# Mutations in an antibody Fv designed against a GIY-YIG domain-containing protein

The target is a bacterial GIY-YIG domain-containing protein, with the sequence: MWFLYICDRRGQLYTGITTDLDHRIKQHQAKLLYSEQYSDKHSAANRERQIKGWRRDKKLALIEGSKVSLS

The starting Fv, numbered sequentially along each of its chains, VH and VL, is: VH: QVQLVQSGAEVKKPGSSVKVSCKASGGTYYNPSIGWVRQAPGQGLEWVGSVNIYLGITNYARKFQGRVTITADKSSNIAYMELTSLRFEDTAVYYCARRFHFGVPENGGRRHIILDVWGQGTTVTVSS VL: QSALTQPPSASGSPGQSVTISCTGTYNDAEFYNNLSWYQQHAGKVPKLMIFEVSKRPSGVPDRFSGSKSGNTASLTVSGLQAEDEADYYCSSHDFNLKVFVFGGGTKLTVL

All structures and outcomes are computed, with each effect inferred by comparing predicted interfaces rather than by measurement.

1. In terms of predicted binding, VH Tyr29→Arg with VH His101→Asn is an improvement over the starting design. In CDR-H1, Arg29 keeps the tyrosine's contact with target Ile25 and its main-chain hydrogen bond to Leu32, but leaves Asp22 and Lys26. In CDR-H3, Asn101 still lies against target Tyr34, and its hydrogen bonding extends from the backbone of Ile63 to that of Leu62. A small amide may suit this exposed backbone, although the mutations' effects cannot be separated. The pair becomes the incumbent, the best design so far.

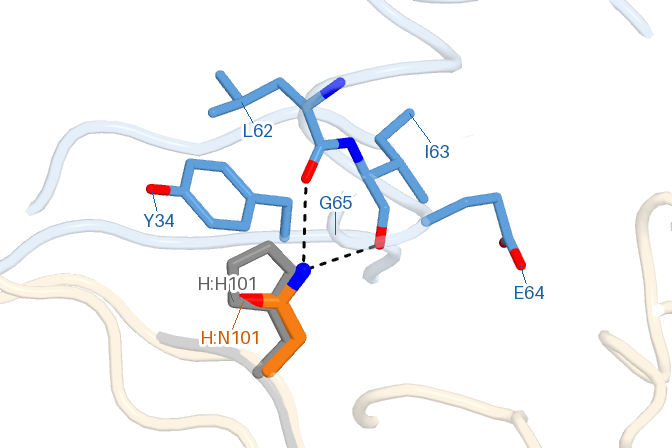
VH His101→Asn near target Tyr34, Leu62 and Ile63, with the old side chain gray, the new one orange and target residues blue. Dashes in these pictures mark polar contacts in a single prediction; the description keeps to bonds found in a majority of the models.

2. The variant carrying VH Tyr30→Asp and VH Asn52→Asp is predicted to bind far more weakly than the incumbent, and yields no reliable complex. In the incumbent, Tyr30 rests against target Leu32 and hydrogen-bonds to Asp22, while Asn52 in CDR-H2 hydrogen-bonds to Glu64. Each mutation puts a carboxylate where an acidic target residue had a neutral partner, so repulsion is a plausible cause.

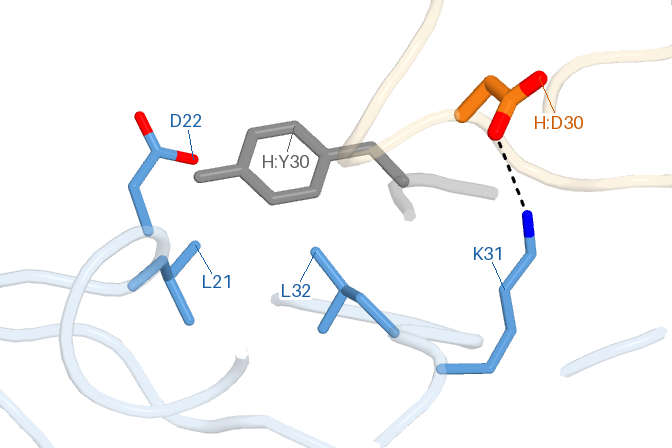
VH Tyr30→Asp with target Asp22, Lys31 and Leu32.

3. Carrying VL Pro57→Ser, the modelled complex appears about as stable as the incumbent. Neither residue at this CDR-L2 position makes lasting contact with the target, and the mutation is not retained.

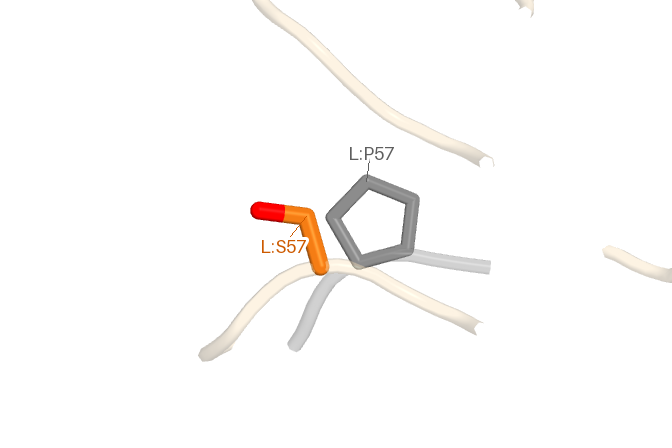
VL Pro57→Ser, with no target residue near enough to draw.

4. When introduced together, VH Arg99→Tyr and VL Phe95→Gln severely impair predicted binding, leaving the Fv without a dependable placement. In the incumbent, Arg99 in CDR-H3 forms a salt bridge with target Glu64 and hydrogen-bonds to its backbone. Phe95 in CDR-L3 lies over target Gly65 and Lys67, pairing with the main chain of the latter. Removing both a complementary charge and an aromatic surface probably loosens the hold on this segment.

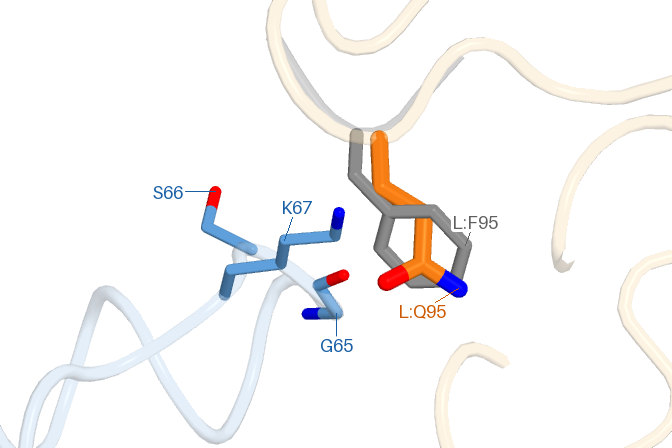
VL Phe95→Gln with target Gly65, Ser66 and Lys67.

5. With VH Leu55→Phe and VH Arg111→Gly in place, the target is predicted to be engaged far worse than by the incumbent. Phe55 in CDR-H2 keeps the contact with target Leu33 and also reaches Leu60, whereas Gly111 in CDR-H3 gives up the arginine's contact with Leu62. Backbone hydrogen bonds disappear from VH Gly103 to target Gln37, VL His93 to Gly65 and VL Phe95 to Lys67. These scattered losses suggest a shifted fit, caused by either the larger ring or the missing side chain.

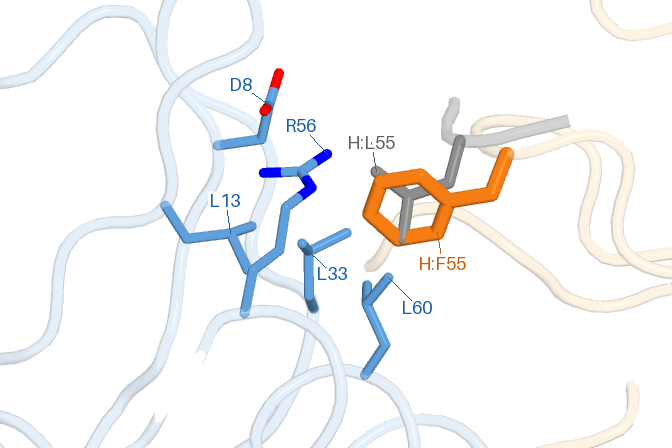
VH Leu55→Phe with target Leu33, Arg56 and Leu60.

6. For predicted binding, VL Lys98→Val is an improvement over the incumbent. Both residues at this CDR-L3 position touch target Ser66, and VH Tyr30 actually loses its contacts with target Asp22, so the contacts do not explain the gain. Removing a positive charge near target Lys67 is one possible benefit. Val98 is carried forward.

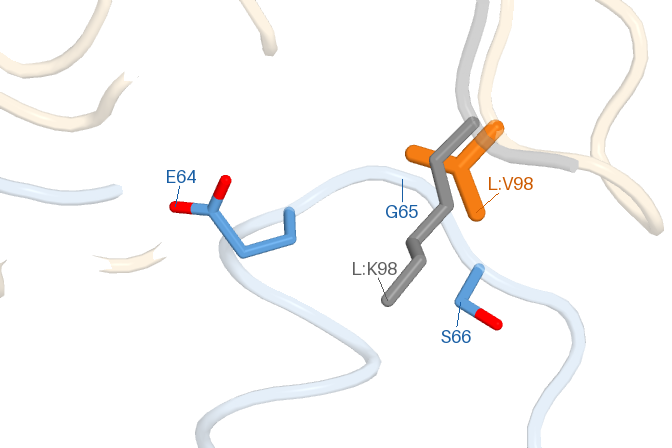
VL Lys98→Val with target Glu64, Gly65 and Ser66.

7. The VH Arg111→Leu variant has weaker predicted binding than the incumbent. Leucine keeps the contact with target Leu62 and adds Tyr34, while VH Ile57 loses touch with target Leu60. Added hydrophobic contact is evidently insufficient here, and the site may prefer a long side chain with a polar end.

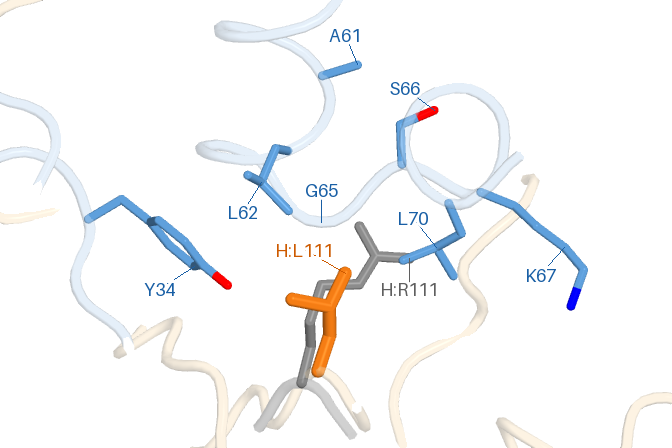
VH Arg111→Leu with target Tyr34, Leu62 and Ser66.

8. Carrying VH Gly103→Lys and VL Phe95→Asp, the complex appears far less stable than the incumbent and cannot be modelled with confidence. Gly103 in CDR-H3 ordinarily makes main-chain hydrogen bonds with target Ser35 and Gln37, a close approach to a strand that may leave little room for a side chain. Asp95 also removes the ring that covers target Gly65 and Lys67. Either change could be responsible.

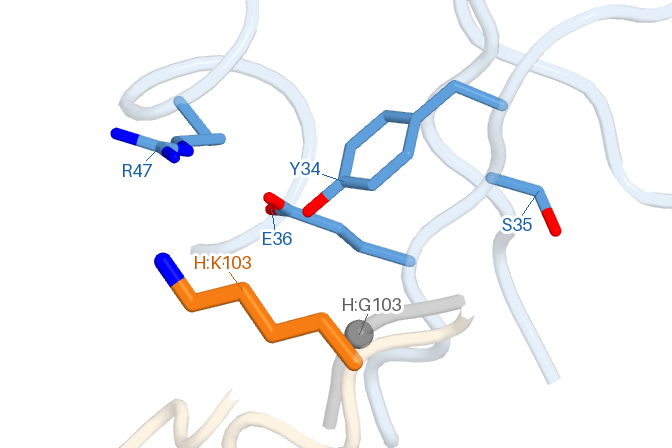
VH Gly103→Lys with target Tyr34, Ser35, Glu36 and Arg47.

9. Introduced together, VH Tyr54→Glu and VH Arg111→Gln improve predicted binding. Tyr54 in CDR-H2 touches target Lys31; Glu54 touches Lys31, Leu33 and Asp8, despite sharing the last one's charge. Gln111 lies against target Tyr34 and replaces simple contact with Leu62 by a hydrogen bond to its backbone, which leucine's side chain cannot offer. In CDR-H1, VH Arg29 gains a hydrogen bond to the backbone of target Ala30, and VH Tyr30 bonds to Asp22 again. The gain cannot be assigned to one mutation, and both enter the incumbent.

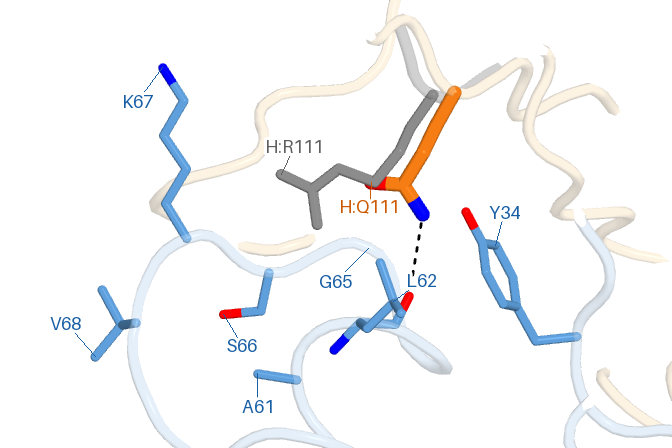
VH Arg111→Gln with target Tyr34, Leu62 and Gly65.

10. With VH Glu54→Asp and VH Gly103→Pro in place, the modelled engagement is far worse than the incumbent's. The shorter Asp54 stays near the negative charge of target Asp8 but no longer reaches Lys31. Pro103, which lacks a backbone NH, touches target Glu36 and forfeits the hydrogen bonds to Ser35 and Gln37. VH Arg29 also leaves target Ile25 and Ala30, and framework residue VH Asn77 loses its bond to Lys31. The broken strand pairing is a likely contributor.

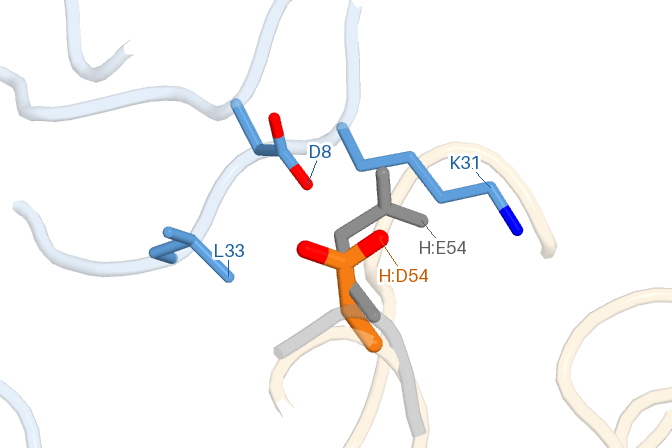
VH Glu54→Asp with target Asp8, Lys31 and Leu33.

11. In terms of predicted binding, VH Tyr30→Glu with VL Phe95→Ile is a step backward from the incumbent. Glu30 only grazes target Leu32 and loses the tyrosine's bonds to Asp22, which forms a salt bridge with VH Arg29 instead. Ile95 preserves the main-chain bond to target Lys67 but no longer covers Gly65, and the salt bridge from VL Asp28 to Lys67 disappears. Both sites may need the breadth of an aromatic ring.

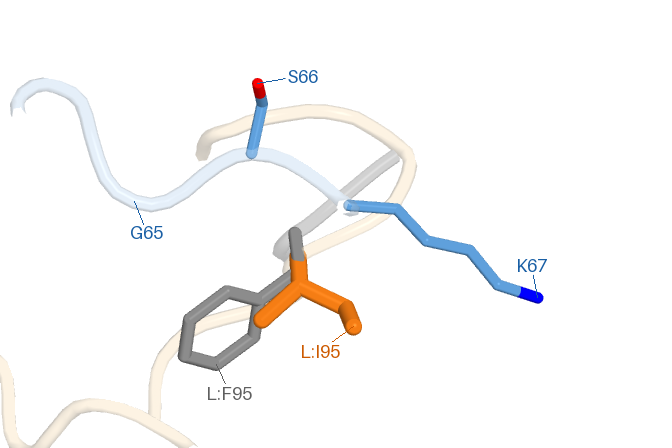
VL Phe95→Ile with target Gly65, Ser66 and Lys67.

12. The variant with VH Arg29→Tyr and VH Glu54→Tyr, both reversions to starting residues, is expected to bind more weakly than the incumbent. Tyr29 regains target Asp22 but lacks the bond to Ala30, and VH Tyr30 loses its own hold on Asp22. Tyr54 hydrogen-bonds to target Asp8 but gives up Leu33. Arg29 and Glu54 are thus favored as a pair, even though Glu54 sits near a like charge.

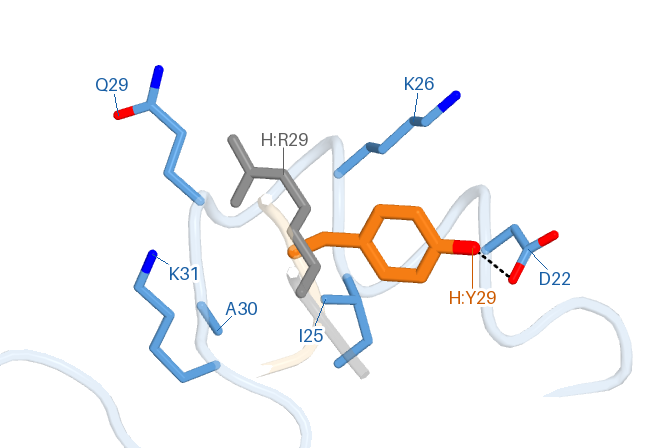
VH Arg29→Tyr with target Asp22, Ile25, Lys26 and Ala30.

13. Carrying VH Asn52→Tyr, the predicted complex appears less stable than the incumbent. Tyrosine trades the hydrogen bond to target Glu64 for one to the backbone of Ile63, and lies against both residues. VH Arg29 and Tyr30 lose their bonds to the backbone of target Ala30 and Asp22, respectively, suggesting that the added bulk displaces CDR-H1.

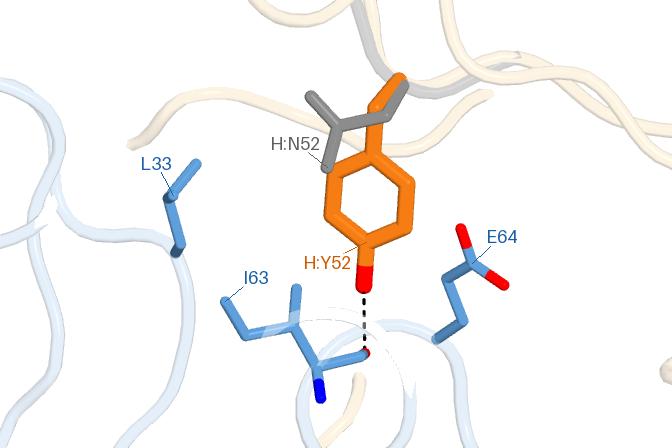
VH Asn52→Tyr with target Leu33, Ile63 and Glu64.

14. When introduced into the incumbent, VH Gln111→Ser and VL Val98→Ser impair predicted binding. Ser111 hardly reaches target Tyr34 and loses the bond to the Leu62 backbone. Ser98 only brushes target Glu64, Gly65 and Ser66, where valine sits firmly against Ser66. Serine is probably too small to fill either site, though the effects are not isolated, and neither mutation is kept.

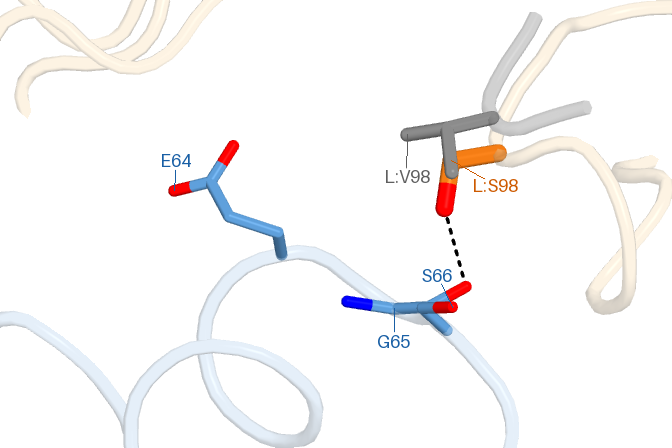
VL Val98→Ser with target Glu64, Gly65 and Ser66.

15. With VH Asn52→Arg and VH Ile113→Asn in place, the target is predicted to be engaged worse than by the incumbent. Arg52 forms a salt bridge with target Glu64 and bonds to the Ile63 backbone, while position 113 in CDR-H3 stays marginal, near target Gly65. VH Glu54 gains a salt bridge with target Lys31, but CDR-H1 loses its hydrogen bonds to Ala30 and Asp22. As with tyrosine, a large residue at 52 may gain local contacts at the expense of that loop.

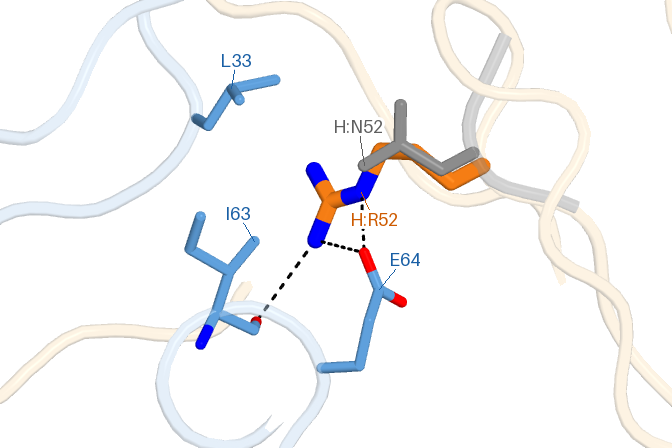
VH Asn52→Arg with target Leu33, Ile63 and Glu64.

16. For predicted binding, VH Asn31→Ser with VH Arg99→Tyr is a large step backward from the incumbent. Ser31 in CDR-H1 preserves the main-chain bond to target Leu32. Tyr99, however, makes no lasting target contact, so the bond to the Glu64 backbone is lost, as is the bond from VH Asn52 to Glu64. Together with variant 4, this points to Arg99 as important, although it is never mutated alone.

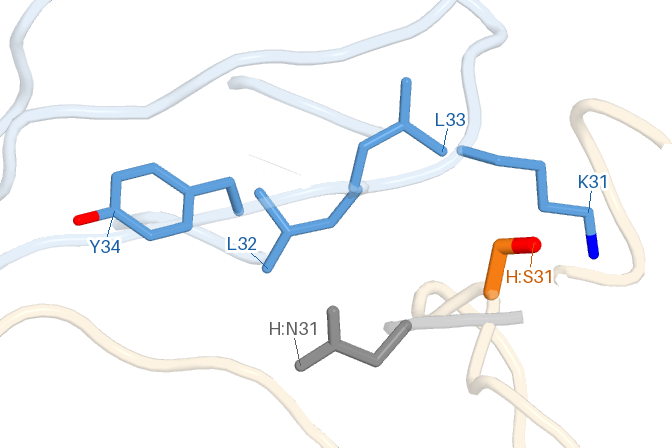
VH Asn31→Ser with target Lys31, Leu32 and Leu33.

17. The variant carrying VH Glu54→Tyr and VH Pro105→Leu has weaker predicted binding than the incumbent. Tyr54 again bonds to target Asp8 and leaves Leu33. Leu105 in CDR-H3 keeps the proline's contact with target Tyr38 but loses Glu36, and may stiffen the loop less. Hydrogen bonds from VH Arg29 to target Ala30 and from VH Asn77 to Lys31 also disappear. Neither mutation is retained.

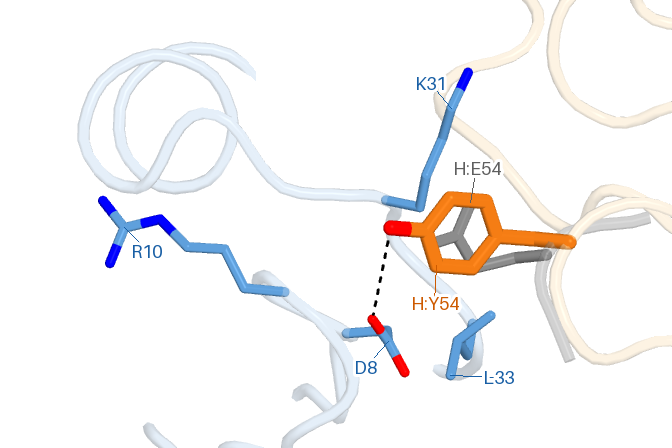
VH Glu54→Tyr with target Asp8, Lys31 and Leu33.

The best design overall is variant 9, which carries VH Tyr29→Arg, Tyr54→Glu, His101→Asn and Arg111→Gln, together with VL Lys98→Val. Its interface is modelled with confidence, and it is predicted to bind far better than the starting design.

Its sequence is: VH: QVQLVQSGAEVKKPGSSVKVSCKASGGTRYNPSIGWVRQAPGQGLEWVGSVNIELGITNYARKFQGRVTITADKSSNIAYMELTSLRFEDTAVYYCARRFNFGVPENGGRQHIILDVWGQGTTVTVSS VL: QSALTQPPSASGSPGQSVTISCTGTYNDAEFYNNLSWYQQHAGKVPKLMIFEVSKRPSGVPDRFSGSKSGNTASLTVSGLQAEDEADYYCSSHDFNLVVFVFGGGTKLTVL

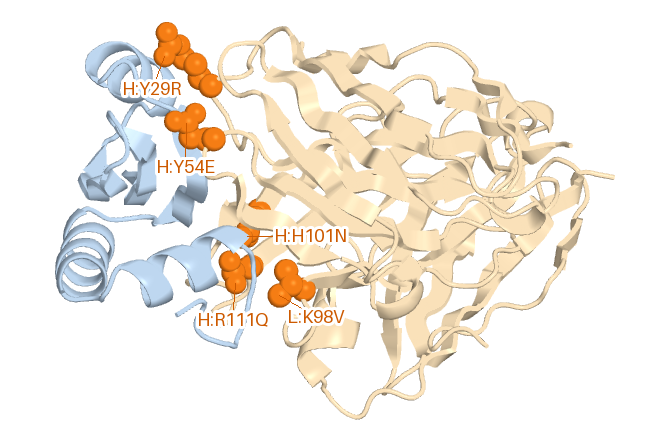
The whole final complex, with the target pale blue, the binder pale orange and side chains that differ from the start as orange spheres.

The predictions favor a binder that hydrogen-bonds to the target's exposed backbone. Along the target strand from Lys31 to Tyr38, VH Arg29 and Asn31 pair with Leu32, and VH Gly103 pairs with Ser35 and Gln37, where glycine appears best suited. VH Glu54 and Leu55 cover target Leu33, VH Pro105 meets Tyr38, and the ring of VH Tyr30 spans Leu32 and Asp22.

From target Leu62 to Glu64, the favored partners are hydrogen-bond donors of matching length: asparagine at VH 52 and 101, glutamine at VH 111 and arginine at VH 99. The following target loop, Gly65 to Lys67, is best met by an aromatic ring at VL 95 and valine at VL 98, with VL Asp28 and Glu30 balancing the charge of Lys67.

The predictions disfavor bulk at VH 52 and leucine at VH 111, each tested alone. On the less direct evidence of paired mutations, they also disfavor acids at VH 30 and 52, very small residues at VH 111, and replacement of VH Arg99, VH Gly103 or VL Phe95. Added local contacts do not ensure a predicted gain, particularly when hydrogen bonds are lost elsewhere.